Side-chain swaps in a nanobody against a DUF4926 protein

The target was the DUF4926 domain-containing protein from Chroococcales.

Target sequence: MNKPELFDVIELLTDIPEFSLRKGEQGAIIDNYEDGVCSIEFTNKKGETTANCSIPQDKFTVVWSSKTEQWLTPIVPR

Starting nanobody, numbered sequentially along the chain: QVQLVESGGGVVQPGRSLRLSCAASGFTDWFYIMGWYRQAPGKQRELVAYITSGEGTIRYADSVKGRFTISRDNSKNTMYLQMNSLKPEDTAVYYCARFDYGDYRKFYWGQGTQVTVSS

In silico complex, binder last:
């Protein structure tokens, strides 16, 4: 499994109701803990922070790599 | 056109202080993370400190905690790094960096400013 890295942009795979976050919302990894949990800052399209919370990496996917500065397209079966 | 300009580097004796500045222009009001990286001769570039635009979350590398302080002045679009109790191992080129992660995602880098800590 590719390891999420600091400043990667992620997309949620599920709702997180306690922070009013929905599947598909995007945020940036701002801290990367040893146990597979990341602190993520979420924004809306107006550039406002909507949440800053710790999320296990199985709840999100990386959509933009900070290391390569490239968008990552999920592999979608055809 | 966007630009990051570092200043404040120099040659100082161990135990002294320096304050680095990073003036940003052309991209105010975007959602972003700004930070300082450094690269010593023969080593990989390493993250030193960063600050987010939203809640202003601040993080430090372990090697600088308690000695360095990052801050920003939004009225001047300038980020600072106060470096206290400098050690020879802090010798490096220091780079200002800005990561925009709203609709347009990109890292921006300054040209770097040299910090040398020696007797």
């Amino acid at each position: 499994m590719n390891k999420p890295e600091l400043f990667d942009v992620i997309e949620l795979l599920t709702d997180i109701p306690e922070f009013s976050l929905r599947k598909g919302e995007q945020g940036a990894i701002i801290d990367n803990y040893e146990d597979g949990v990341c602190s993520i800052e979420f924004t809306n399209k107006k550039g406002e922070t909507t949440a800053n919370c710790s999320i296990p990496q199985d709840k999100f996917t990386v959509v933009w790599s900070s290391k390569t500065e490239q968008w990552l397209t999920p592999i979608v079966p055809r | 056109q966007v630009q990051l300009v570092e200043s404040g580097g120099g040659v100082v004796q161990p135990g002294r202080s320096l304050r680095l500045s990073c003036a940003a222009s052309g991209f105010t009001d975007w959602f972003y993370i700004m930070g300082w990286y450094r690269q010593a001769p023969g080593k990989q570039r390493e993250l030193v400190a960063y600050i987010t635009s939203g809640e202003g979350t601040i993080r430090y590398a372990d090697s600088v905690k308690g000695r360095f302080t990052i801050s920003r002045d939004n009225s001047k679009n300038t980020m600072y790094l106060q470096m206290n109790s400098l050690k020879p191992e802090d010798t490096a080129v220091y780079y200002c960096a800005r990561f925009d992660y709203g609709d347009y995602r990109k890292f921006y880098w300054g040209q770097g400013t040299q910090v040398t800590v020696s007797s």

Nothing here was measured in the lab: structures and binding effects alike are computational predictions.

Round 1 combined Y50A, R59S, Y101M and R105H, and predicted affinity went down. In the starting binder, Y50 lay against target L6, F7 and I30 and hydrogen-bonded to the I30 backbone, while R59 formed a salt bridge with target D31. In CDR3, Y101 touched target A28 and bonded to E41, and R105 rested on target V9, W64 and W71 and bonded to Q26. The variant had no reliable pose, and no single swap could be blamed.

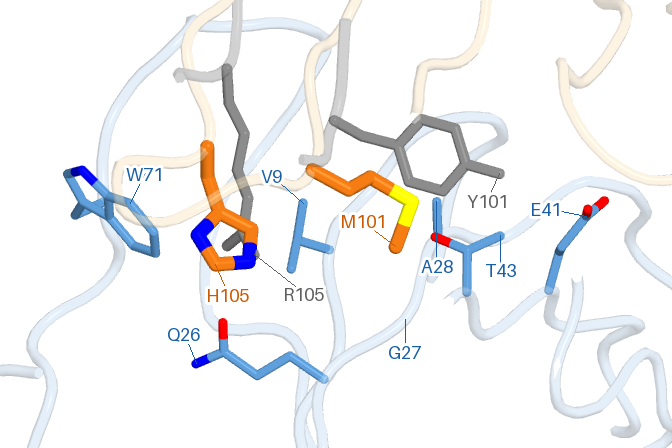
R105H and Y101M near target V9, Q26, A28, E41 and W71, with old side chains gray, new ones orange and target residues blue. In every panel, a dashed line is a polar contact in that particular model; the text follows the consensus of the predictions, so the two can differ.

Round 2 tried R59E in CDR2, which left the incumbent, still the starting design, as the better predicted binder. The variant could not be placed with confidence, but an acid facing target D31 would probably turn a salt bridge into a repulsion.

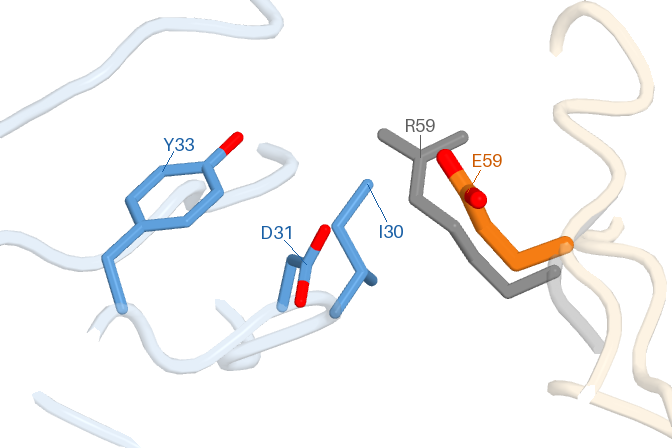
R59E beside target I30, D31 and Y33.

What G54V did to modelled binding in round 3 was reduce it. This CDR2 glycine only grazed target E41 and T49, and the valine version gave no trustworthy pose. The loop may lack room there, or need a backbone shape that glycine adopts more easily.

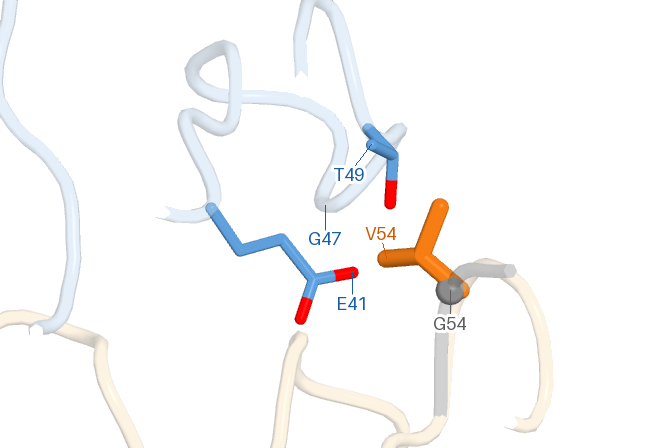
G54V laid onto the earlier design's pose, near target E41, G47 and T49.

With I33F in round 4, the binder was expected to bind less tightly. I33 in CDR1 sat against target F7. No dependable complex emerged, so it is only an inference that a rigid ring was too bulky for that spot.

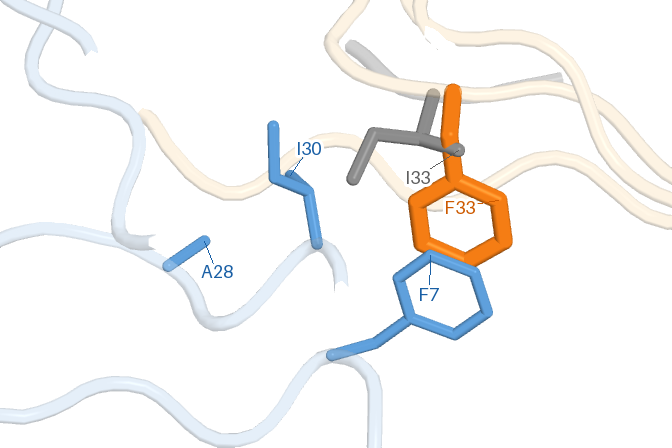
I33F with target F7, A28 and I30.

As for F31Y in round 5, the binder was predicted to do about as well as before. Either ring at this CDR1 position leaned on target T43, and the hydroxyl found no partner. Binder Y50 also stopped packing against target I30. The swap was not kept.

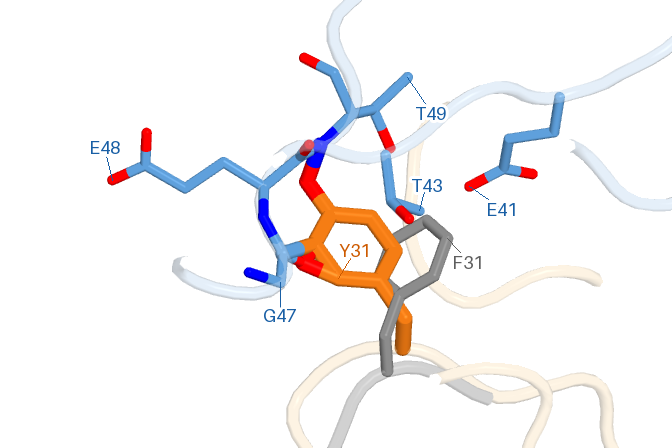
F31Y near target E41, T43 and G47.

In round 6, predicted affinity for the T52N variant fell. T52 in CDR2 touched target I30 and E41 and hydrogen-bonded to the latter. Asparagine is polar too, but lacks the methyl group that plausibly suited I30. Its pose was too uncertain to check.

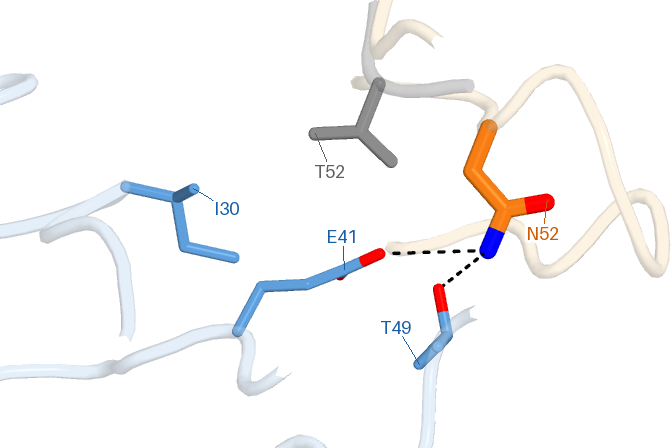
T52N among target I30, E41 and T49.

Round 7 brought in R105K, which matched the incumbent in predicted binding and was not kept. Lysine still lay across target V9, W64 and W71. The hydrogen bond to target Q26 went, as did one from the binder's F107 backbone to target E69, suggesting that neither was essential here.

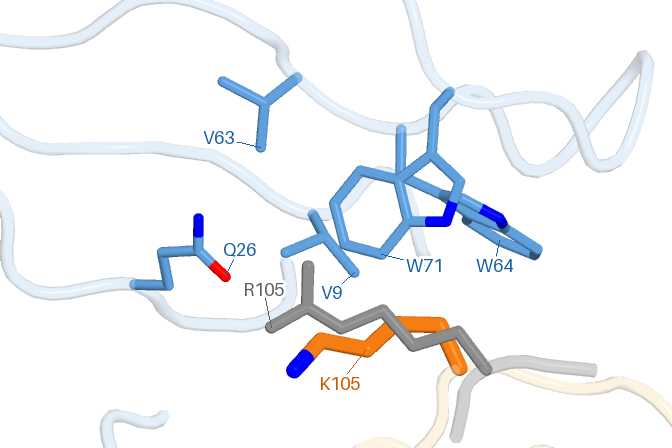
R105K with target V9, Q26, W64 and W71.

What F99V did to computed binding in round 8 was improve it greatly. The CDR3 phenylalanine had contacted target F7, V9 and W64, and valine kept F7 and W64. Over in CDR2, E55 gained a backbone hydrogen bond to target E41, plus packing and a hydrogen bond with target N52. Binder T52 and F107 lost their packing against target E41 and W64 respectively, and R105 lost its bond to target Q26. A smaller side chain may have let the whole binder settle differently. This variant became the incumbent.

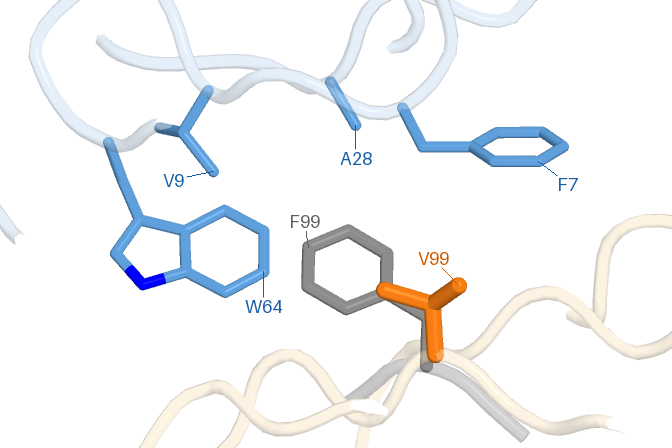
F99V among target F7, V9, A28 and W64.

With R105V in round 9, the binder was expected to bind far less tightly. Arginine had stretched over target V9, W64 and W71, and the variant found no convincing pose. In this background, the reach or the positive charge of that side chain apparently mattered.

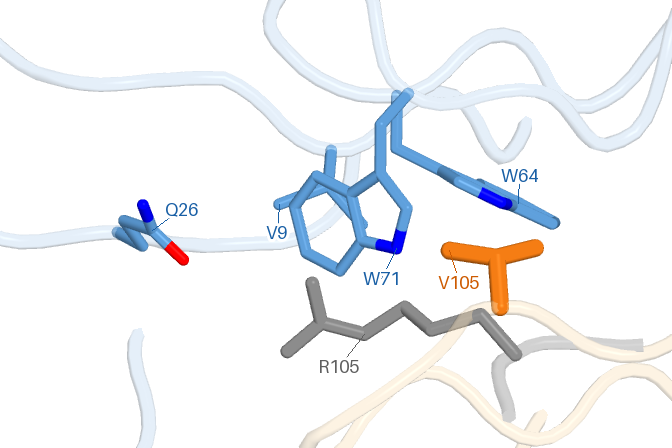
R105V laid onto the earlier design's pose, by target V9, W64 and W71.

As for F107R in round 10, the binder ended up with better predicted binding. This CDR3 phenylalanine had rested against target F7, S66 and E69. Arginine gave up that packing, hydrogen-bonded to S66 and kept the backbone bond to E69. A flexible, positive side chain probably suited this polar, acidic edge better than a ring did. The swap joined F99V in the incumbent.

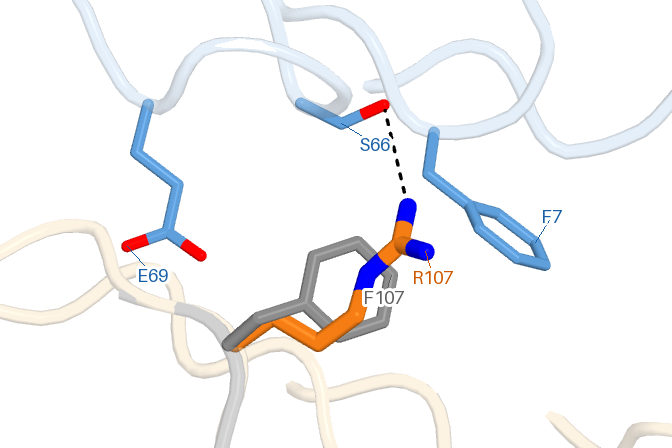
F107R beside target F7, S66 and E69.

Predicted affinity for the W30G variant in round 11 stayed about the same. The CDR1 tryptophan had lain along target K45, K46 and G47, whereas glycine merely brushed the last two. A backbone hydrogen bond between binder F31 and target G47 disappeared, while binder E55 gained packing and a backbone bond with target T49, perhaps in compensation. The incumbent stayed.

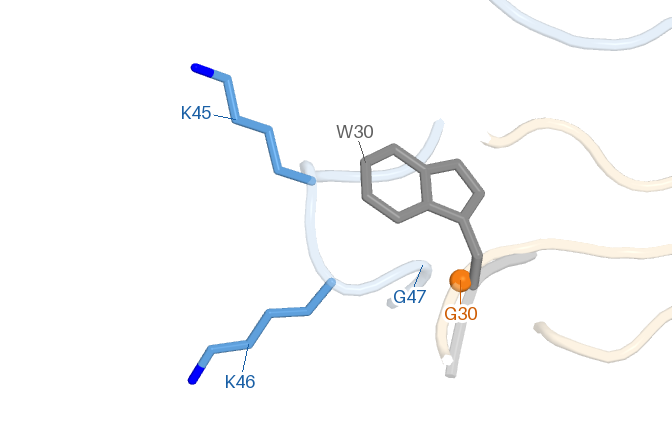
W30G next to target K45, K46 and G47.

Round 12 tried Y101F, and the incumbent remained the better predicted binder. By now, binder Y101 hydrogen-bonded to the backbone of target F7 and touched V9 and A28. Phenylalanine contacted all three but lacked the hydroxyl for that bond, the likely cost. Binder F31 also lost its bond to target G47, and new contacts from R105 to target Q26 and R107 to target E69 did not make up the difference.

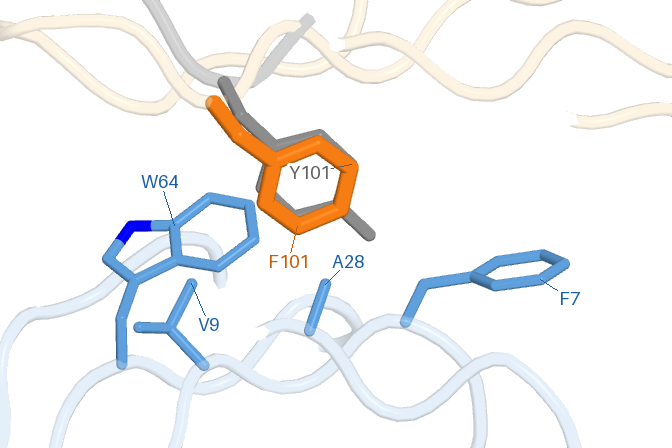
Y101F with target F7, V9, A28 and W64.

What T52N did to modelled binding in round 13, on this newer incumbent, was reduce it sharply, again without a reliable pose. Here T52 touched target I30 but had no bond to E41, which suggests that threonine's compact shape mattered apart from its hydrogen bonding.

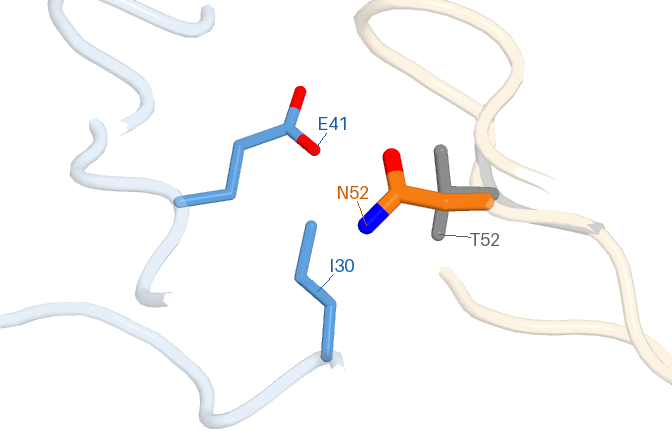
T52N laid onto the earlier design's pose, beside target I30 and E41.

With K106I in round 14, the binder was expected to bind less tightly. Both side chains at this CDR3 position only skimmed target W64 and E69. Binder E55 gained packing with target T49 and F31 lost its bond to target G47, but both had happened harmlessly in round 11, so the contacts did not explain the drop.

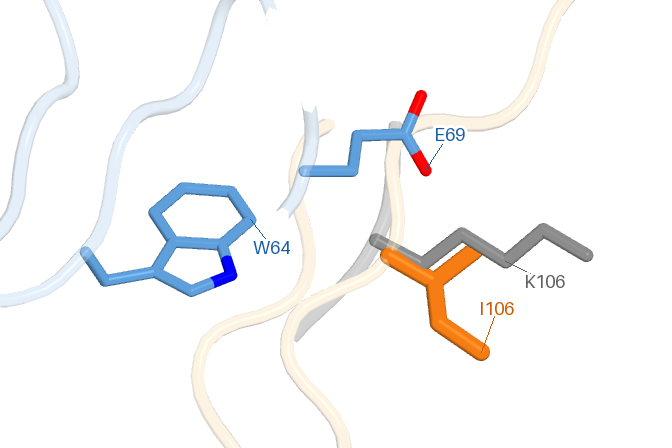
K106I near target W64 and E69.

As for R105V, tried again in round 15, the binder ended up binding better in the prediction and became the incumbent. Valine kept arginine's contacts with target V9, W64 and W71, a hydrophobic patch. Binder R107 gained a bond to the backbone of target S66, and E55 packed against target T49, while W30 and F31 lost contacts with target G47, and V99 with target F7. The only sequence difference from round 9 was F107R. Possibly that arginine supplied a charge or anchor that position 105 had provided before.

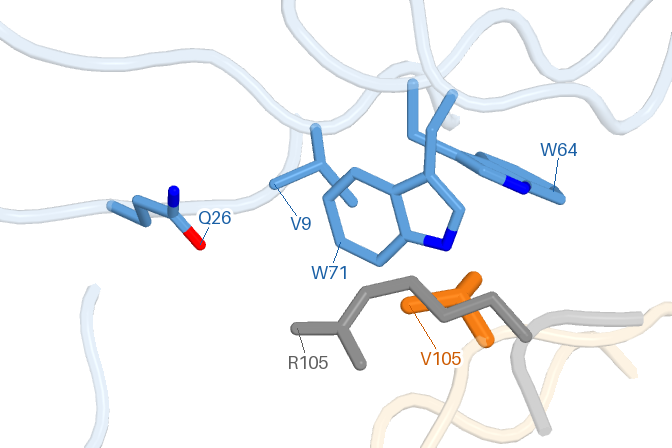
R105V with target V9, Q26, W64 and W71.

Round 16 combined I33F, T52V, G54R and R59L, and predicted affinity dropped steeply, leaving no credible pose. The swaps added bulk beside target F7, removed a hydroxyl near target I30 and E41, replaced the CDR2 glycine and took away the salt bridge to target D31. Only I33F had been tried alone, and their shares of the loss could not be separated.

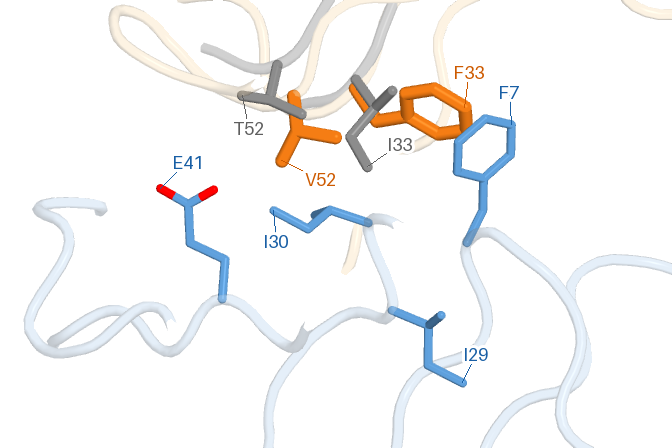
I33F and T52V laid onto the earlier design's pose, near target F7, I30 and E41.

Round 17 made W30G, E55S, V99I and V105P together, and the variant outperformed the incumbent in predicted binding. Binder E55 had contacted target T49 and N52 but held its negative charge close to target E41. Serine hydrogen-bonded to E41 and N52 and made backbone bonds to E41 and T49, plausibly relieving a repulsion. Nearby, binder T52 and T57 regained bonds to target E41 and N52 respectively. I99 reached target F7 as well as W64, P105 kept target W64 and W71 but not V9, and G30 brushed target K46 and G47, replacing a tryptophan that no longer made steady contact. All four were kept, and none could be credited alone.

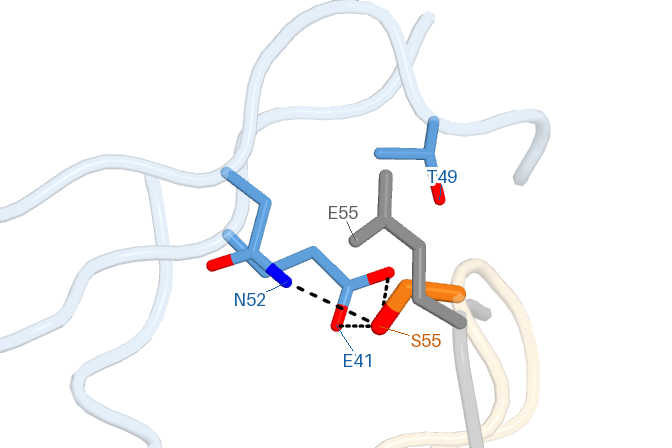
E55S among target E41, T49 and N52.

That variant was the best overall, with a confidently modelled interface and far better predicted binding than the start, from which it differed by W30G, E55S, F99I, R105P and F107R.

Final sequence: QVQLVESGGGVVQPGRSLRLSCAASGFTDGFYIMGWYRQAPGKQRELVAYITSGSGTIRYADSVKGRFTISRDNSKNTMYLQMNSLKPEDTAVYYCARIDYGDYPKRYWGQGTQVTVSS

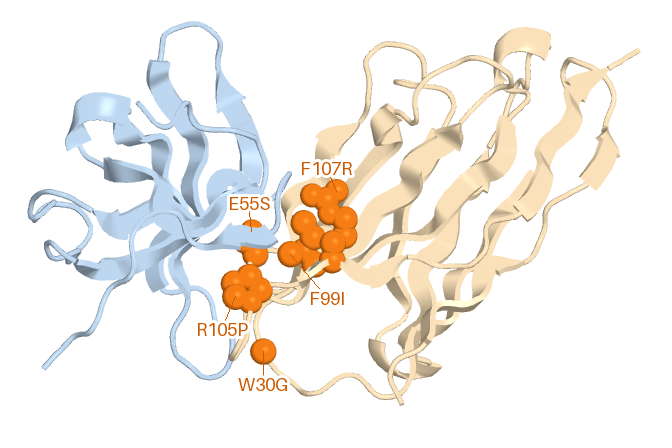
The whole final complex, with the target pale blue, the binder pale orange and side chains that differ from the start as orange spheres.

Against this target, the predictions favored covering the hydrophobic surface without crowding it. Binder I33, L47, Y50 and I99 gathered around target F7, and position 99 did better with a branched aliphatic residue than with phenylalanine. Position 101 favored tyrosine, with its ring on target V9 and A28 and a bond to the F7 backbone. Position 107 favored arginine beside target S66 and E69, and only with that in place did a compact nonpolar residue at 105 do well against target W64 and W71.

On the polar side, the predictions favored binder R59 opposite target D31, threonine at 52, glycine at 54 and, less certainly, a small neutral hydrogen-bonding residue at 55 near target E41 and N52. Position 30 did not need tryptophan, and 31 accepted phenylalanine or tyrosine. The things to avoid, as modelled, were acids facing target D31 and probably E41, extra bulk at binder 33 or 54, asparagine at 52, isoleucine in place of K106, and loss of the Y101 hydroxyl.